User: The target is DNA/RNA-binding protein Alba from Thermoplasma volcanium: MAEENIIFVGKKPTMNYVLAVVTQFNNNANKIIIKARGKTISKAVDVAEITRHKFIPDAKYEEIRLDTETLQGERGSSNVSSIEITLSR

The starting antibody Fv, numbered sequentially along each chain, is: VH: QITLKESGPTLVKPTQTLTLTCTFSGFSLSINSDGVSWIRQPPGKALEWLASIEPDDEKFNNPSLKSRLTVTKDTSKNQVVLTMTNMDPVDTATYYCARLAHARGNIKFLDVWGQGTLVTVSS VL: DIQMTQSPSSLSTSVGDRVTITCRASQGIKNKLAWYQQKPGKAPKLLIYAASKLQSGVASRFSGSGSGTDFTFTISSLQPEDVATYFCQQSYDSLWTFGQGTKLEIK

Model: All structures and binding effects here are predicted rather than measured, and may be mistaken.

User: Imagine changing heavy-chain N to G at position 32 and S to N at 33. N32 rests against target I7, and S33 grazes target F8. How would affinity compare?

Model: Predicted affinity is higher, making this the running best. G32 forms a backbone hydrogen bond with target F8, and N33 meets target I6. Glycine's flexibility may help the loop settle against this strand, though neither change is tested alone.

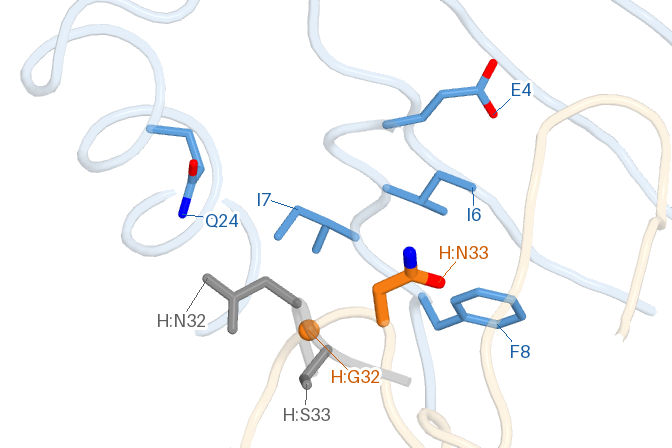
Heavy-chain N to G at 32 and S to N at 33 near target I6, I7 and F8, with old side chains gray, new ones orange and target residues blue. Each close-up shows one of several predicted models, with close polar atoms joined by dashes; a bond that most other predictions lack is treated as absent in the text.

User: Heavy-chain N33 touches target I6, while heavy-chain N106 hydrogen-bonds to target K35, D67, S82 and E84. After N to I at 33 and N to D at 106, how well does it bind?

Model: Probably far less well, so the running best stays. No reliable pose emerges. Aspartate may be repelled by target D67, E69 and E84, but isoleucine could also contribute.

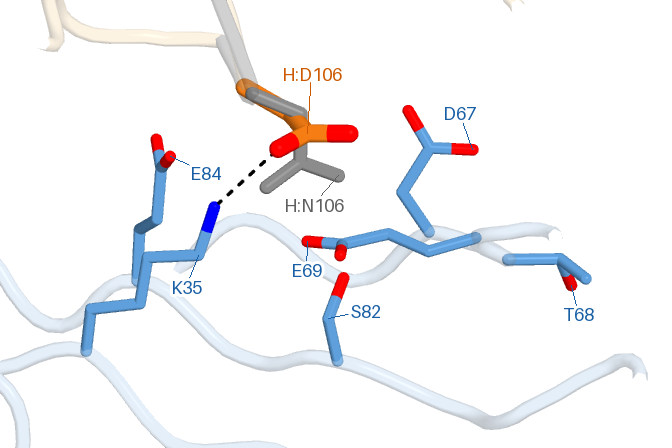
Heavy-chain N to D at 106, with target K35, D67, E69 and E84.

User: Which way does binding move with heavy-chain N to V at 33, beside target I6, and K to N at 108, where lysine pairs with target E69?

Model: Sharply downward in the prediction. V33 only skims target I6, I7 and Q24, and N108 makes no lasting contact. Losing the positive charge may hurt, or position 33 may dislike beta-branched residues, which would also fit the isoleucine result.

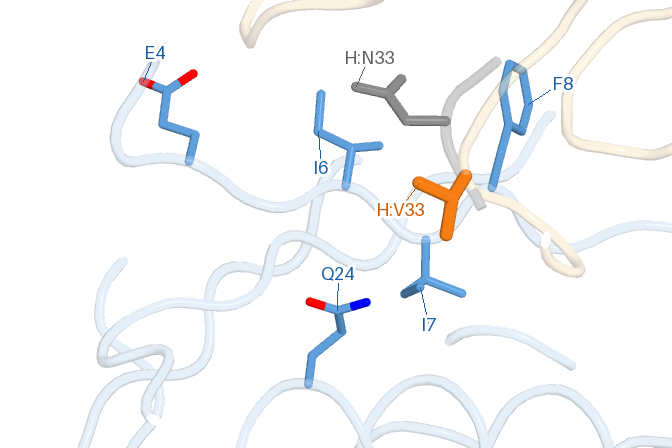
Heavy-chain N to V at 33, with target I6, I7 and Q24.

User: Heavy-chain N33 contacts target I6, and light-chain D93 contacts target T70 and Q72. How does heavy-chain N to S at 33 with light-chain D to S at 93 stack up?

Model: Roughly level, as modelled, so neither is kept. S33 hydrogen-bonds to the target I6 backbone, while S93 loses a hydrogen bond to target Q72. The effects may be small or may cancel.

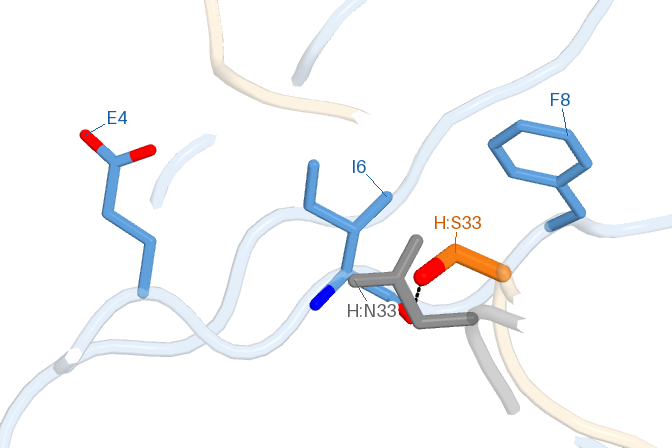
Heavy-chain N to S at 33, with target I6 and F8.

User: Take heavy-chain K to I at 59 and A to V at 101, plus light-chain W to F at 96. None of the old residues steadily touches the target. Is affinity gained or lost?

Model: It gains slightly in the prediction, and all three carry forward. The new residues make no steady contact either, but heavy-chain E54 gains a salt bridge with target R37, and heavy-chain I31 and D56 meet target I7 and F8, respectively. An indirect adjustment of the loops is plausible.

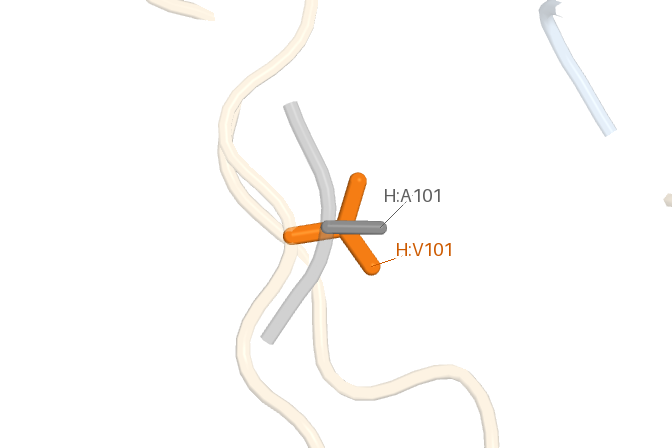
Heavy-chain A to V at 101, with no target residue near enough to draw.

User: Does affinity rise with heavy-chain G to Y at 32 and light-chain S to F at 56? G32 bonds to the target F8 backbone, and S56 brushes target M1.

Model: No, computed affinity is about unchanged, and neither is kept. Y32 retains the backbone bond and lies against target I7, K12, N16, Y17 and A20, while F56 has no stable contact. Heavy-chain I31 loses target I7, K12 and N16, so tyrosine may largely take over its neighbor's role.

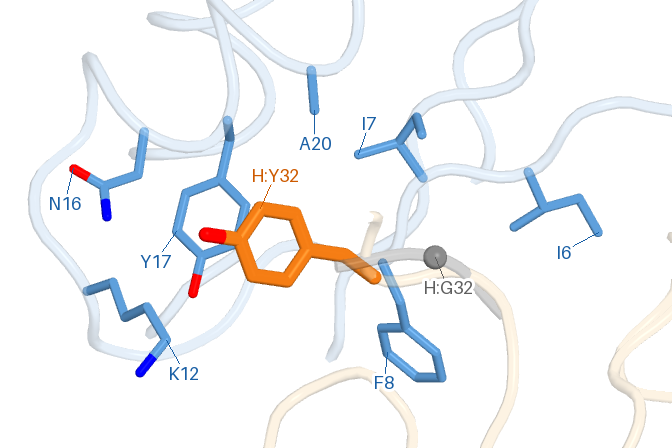
Heavy-chain G to Y at 32, with target I7, F8, N16 and Y17.

User: Imagine heavy-chain R to K at 104 with light-chain Y to V at 49. R104 touches target E4 and I33 and pairs with E63; Y49 grazes target M1 and A2. How would affinity compare?

Model: It is predicted to be comparable, so the running best stands. K104 preserves those contacts, suggesting either positive side chain serves. V49 has no steady partner.

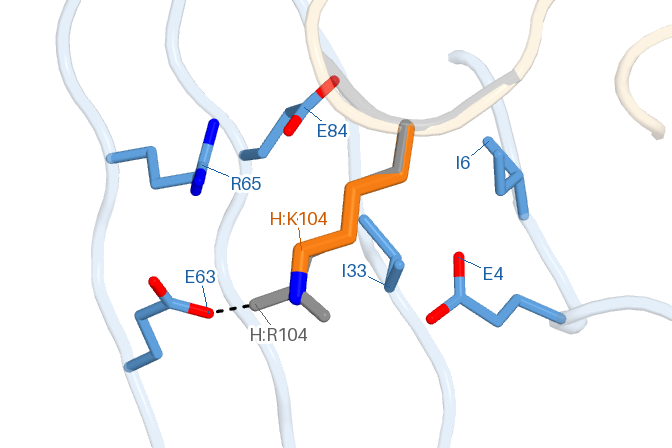
Heavy-chain R to K at 104, with target I33, E63 and R65.

User: Heavy-chain E58 skims target K11 and R37, and heavy-chain F109 leans on target M1. How well does it bind after E to S at 58 and F to K at 109?

Model: Probably about as well as before, and neither carries forward. S58 still skims target R37, while K109 loses target M1. Both old contacts seem peripheral.

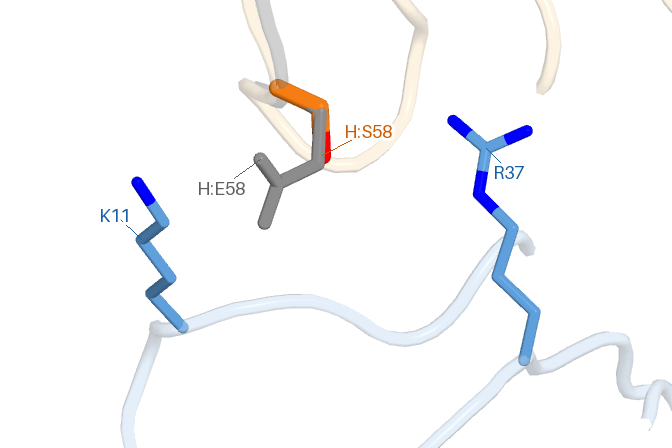
Heavy-chain E to S at 58, with target K11 and R37.

User: Which way does binding move with heavy-chain S to D at 30 and light-chain D to S at 93? S30 has no steady contact, and D93 touches target T70.

Model: Slightly upward by prediction, giving a new running best. D30 just reaches target K12, S93 keeps target T70, and light-chain Y92 joins it there. Attraction between aspartate and lysine may help, though the changes are not separated on this background.

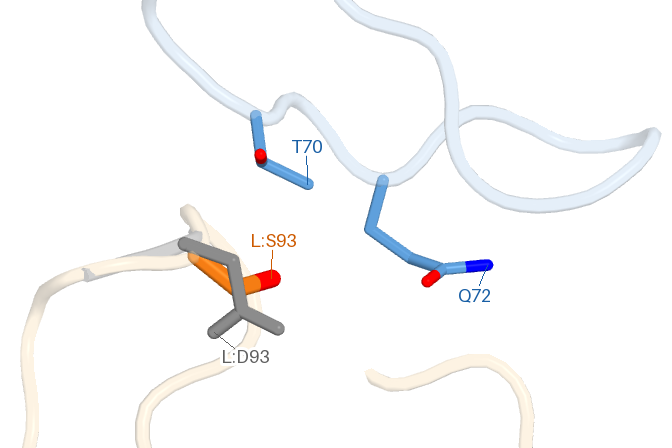
Light-chain D to S at 93, with target T70 and Q72.

User: How does heavy-chain G to L at 105, with light-chain S to T at 93 and L to A at 95, stack up? The old residues contact target E84, T70 and Q72, respectively.

Model: Roughly level in the prediction, so none is kept. L105 retains the backbone hydrogen bond to target E84 and adds R65, T93 adds target Q72, and A95 still touches it. Position 105 apparently has room for a side chain.

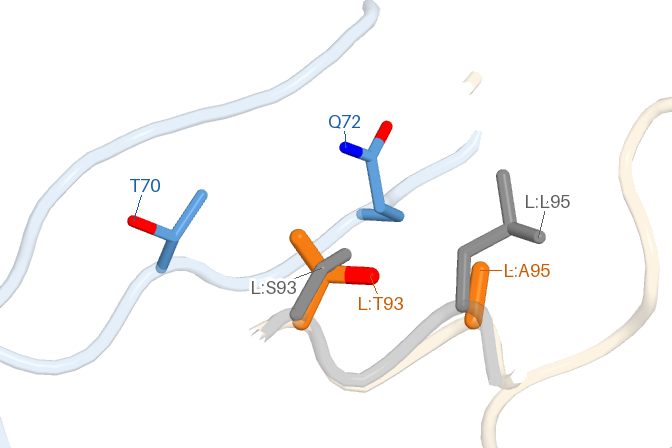
Light-chain S to T at 93 and L to A at 95, with target T70 and Q72.

User: Pair those same changes, light-chain S to T at 93 and L to A at 95, with heavy-chain A to S at 103, where alanine grazes target I6 and E84. Gain or loss?

Model: Neither; modelled affinity is conserved, and the running best holds. S103 hydrogen-bonds to target E4, and both light-chain residues keep their partners. The new bond may only repay the cost of displacing water.

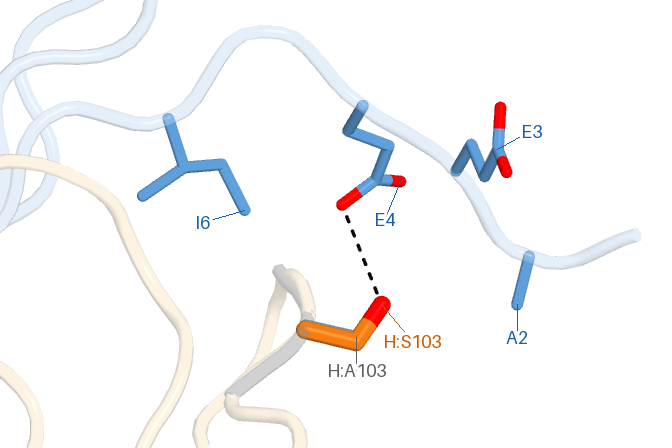
Heavy-chain A to S at 103, with target E4 and I6.

User: Do heavy-chain P to E at 55, R to H at 104 and G to Y at 105 raise affinity? The old residues contact target F8, I33 and E84, respectively.

Model: No, predicted affinity falls steeply, and the variant is dropped. There is no dependable pose to explain why. A charge beside target F8, the loss of arginine's charge or crowding by tyrosine could each contribute, although leucine fits at heavy-chain 105.

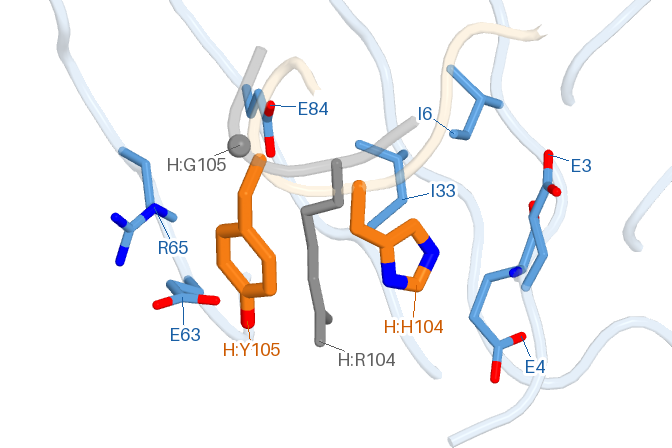
Heavy-chain R to H at 104 and G to Y at 105, with target I33, R65 and E84.

User: Imagine heavy-chain N to P at 33, with light-chain S to T at 93 and L to S at 95. The old residues meet target I6, T70 and Q72, respectively. How would affinity compare?

Model: Expected affinity is comparable, so none is adopted. All three contacts persist. Heavy-chain G32 loses its bond to target F8 while heavy-chain D30 forms a salt bridge with target K12, possibly an even trade.

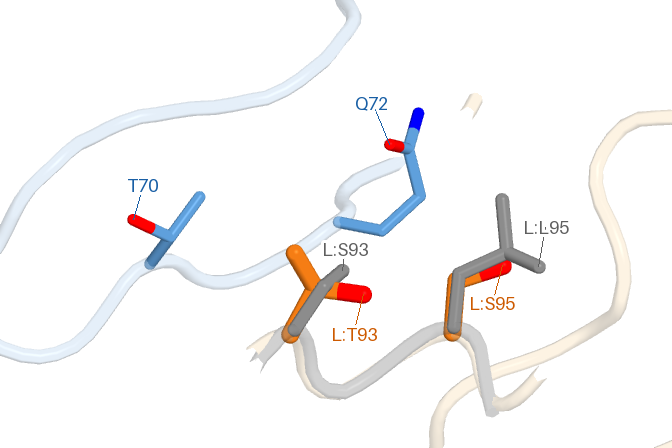
Light-chain S to T at 93 and L to S at 95, with target T70 and Q72.

User: How well does it bind after heavy-chain A to L at 103 and F to K at 109? A103 brushes target I6 and E84, and F109 now has no steady partner.

Model: Probably about as well, leaving the running best in place. L103 only grazes target E4, I6, K35 and E84, and K109 makes no lasting contact. Leucine seems to find no pocket to fill.

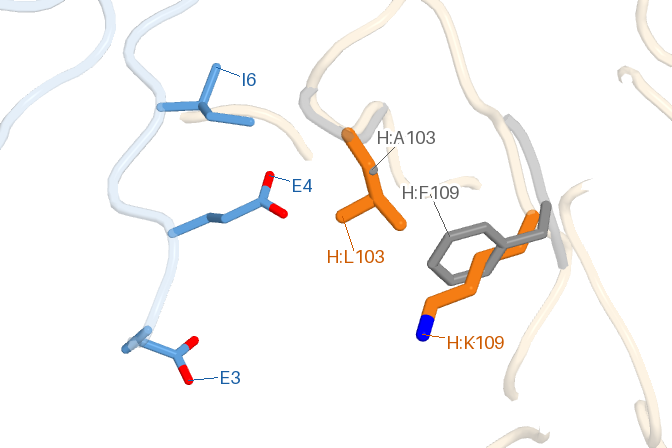
Heavy-chain A to L at 103 and F to K at 109, with target E3, E4 and I6.

User: Which way does binding move with heavy-chain E to S at 58 and light-chain L to A at 95? E58 skims target K11 and R37, and L95 rests on target Q72.

Model: No shift is predicted, and neither is kept. S58 stays near target R37, and A95 still meets target Q72, so the longer side chains appear dispensable.

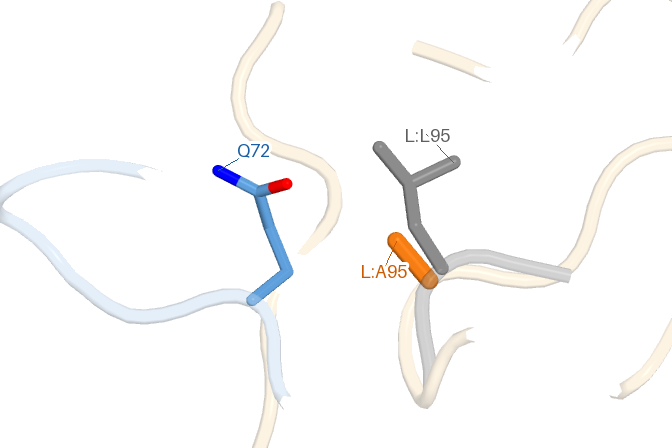
Light-chain L to A at 95, with target Q72.

User: How does heavy-chain H to M at 102 with light-chain S to N at 94 stack up? H102 lies against target F8, while S94 touches target L71 and hydrogen-bonds to the T70 and Q72 backbones.

Model: Roughly level, as computed, so the running best stays. M102 still covers target F8, and N94 keeps serine's contacts while also resting on target Q72. Both seem to do their predecessors' jobs.

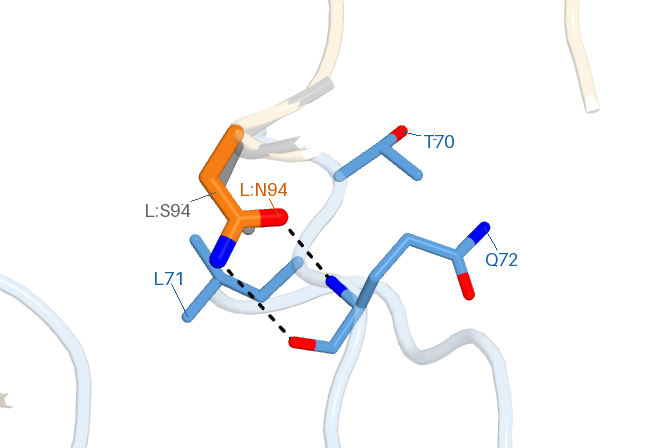
Light-chain S to N at 94, with target T70, L71 and Q72.

User: Which design is best overall?

Model: It carries heavy-chain D30, G32, N33, I59 and V101 with light-chain S93 and F96, and is predicted to bind far better than the start: VH: QITLKESGPTLVKPTQTLTLTCTFSGFSLDIGNDGVSWIRQPPGKALEWLASIEPDDEIFNNPSLKSRLTVTKDTSKNQVVLTMTNMDPVDTATYYCARLVHARGNIKFLDVWGQGTLVTVSS VL: DIQMTQSPSSLSTSVGDRVTITCRASQGIKNKLAWYQQKPGKAPKLLIYAASKLQSGVASRFSGSGSGTDFTFTISSLQPEDVATYFCQQSYSSLFTFGQGTKLEIK

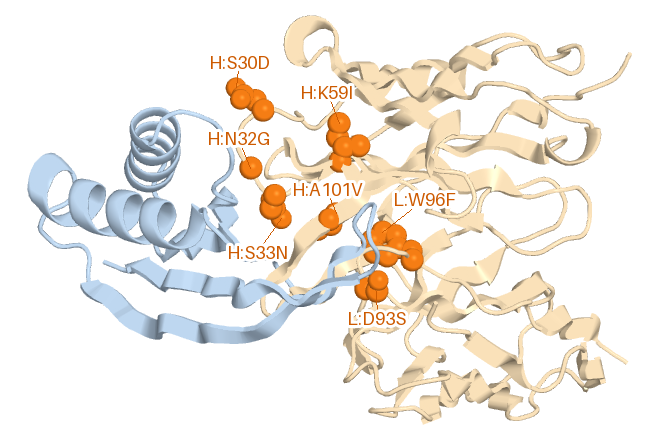
The final complex, with the target pale blue, the binder pale orange and side chains that differ from the start as orange spheres.

User: What does this target want from a binder?

Model: The predictions favor backbone pairing at two sites: heavy-chain 32 with target F8, and light-chain 94 with target T70. Glycine or tyrosine serves at the first, serine or asparagine at the second. They also favor hydrophobic heavy-chain I31 against target I7, Y17 and A20, with heavy-chain P55 and histidine or methionine at 102 covering target F8.

Around these, acidic heavy-chain E54, D56 and D57 complement target R37 and K12. Heavy-chain 104 suits a long positive side chain over target I33, neutral heavy-chain N106 hydrogen-bonds to target K35 and S82, and heavy-chain K108 pairs with target E69.

Extra bulk at heavy-chain 103 or 105 brings no predicted gain. The heavy-chain combinations to avoid are I33 with D106, V33 with N108, and E55 with H104 and Y105, although no single change can be blamed in any of them.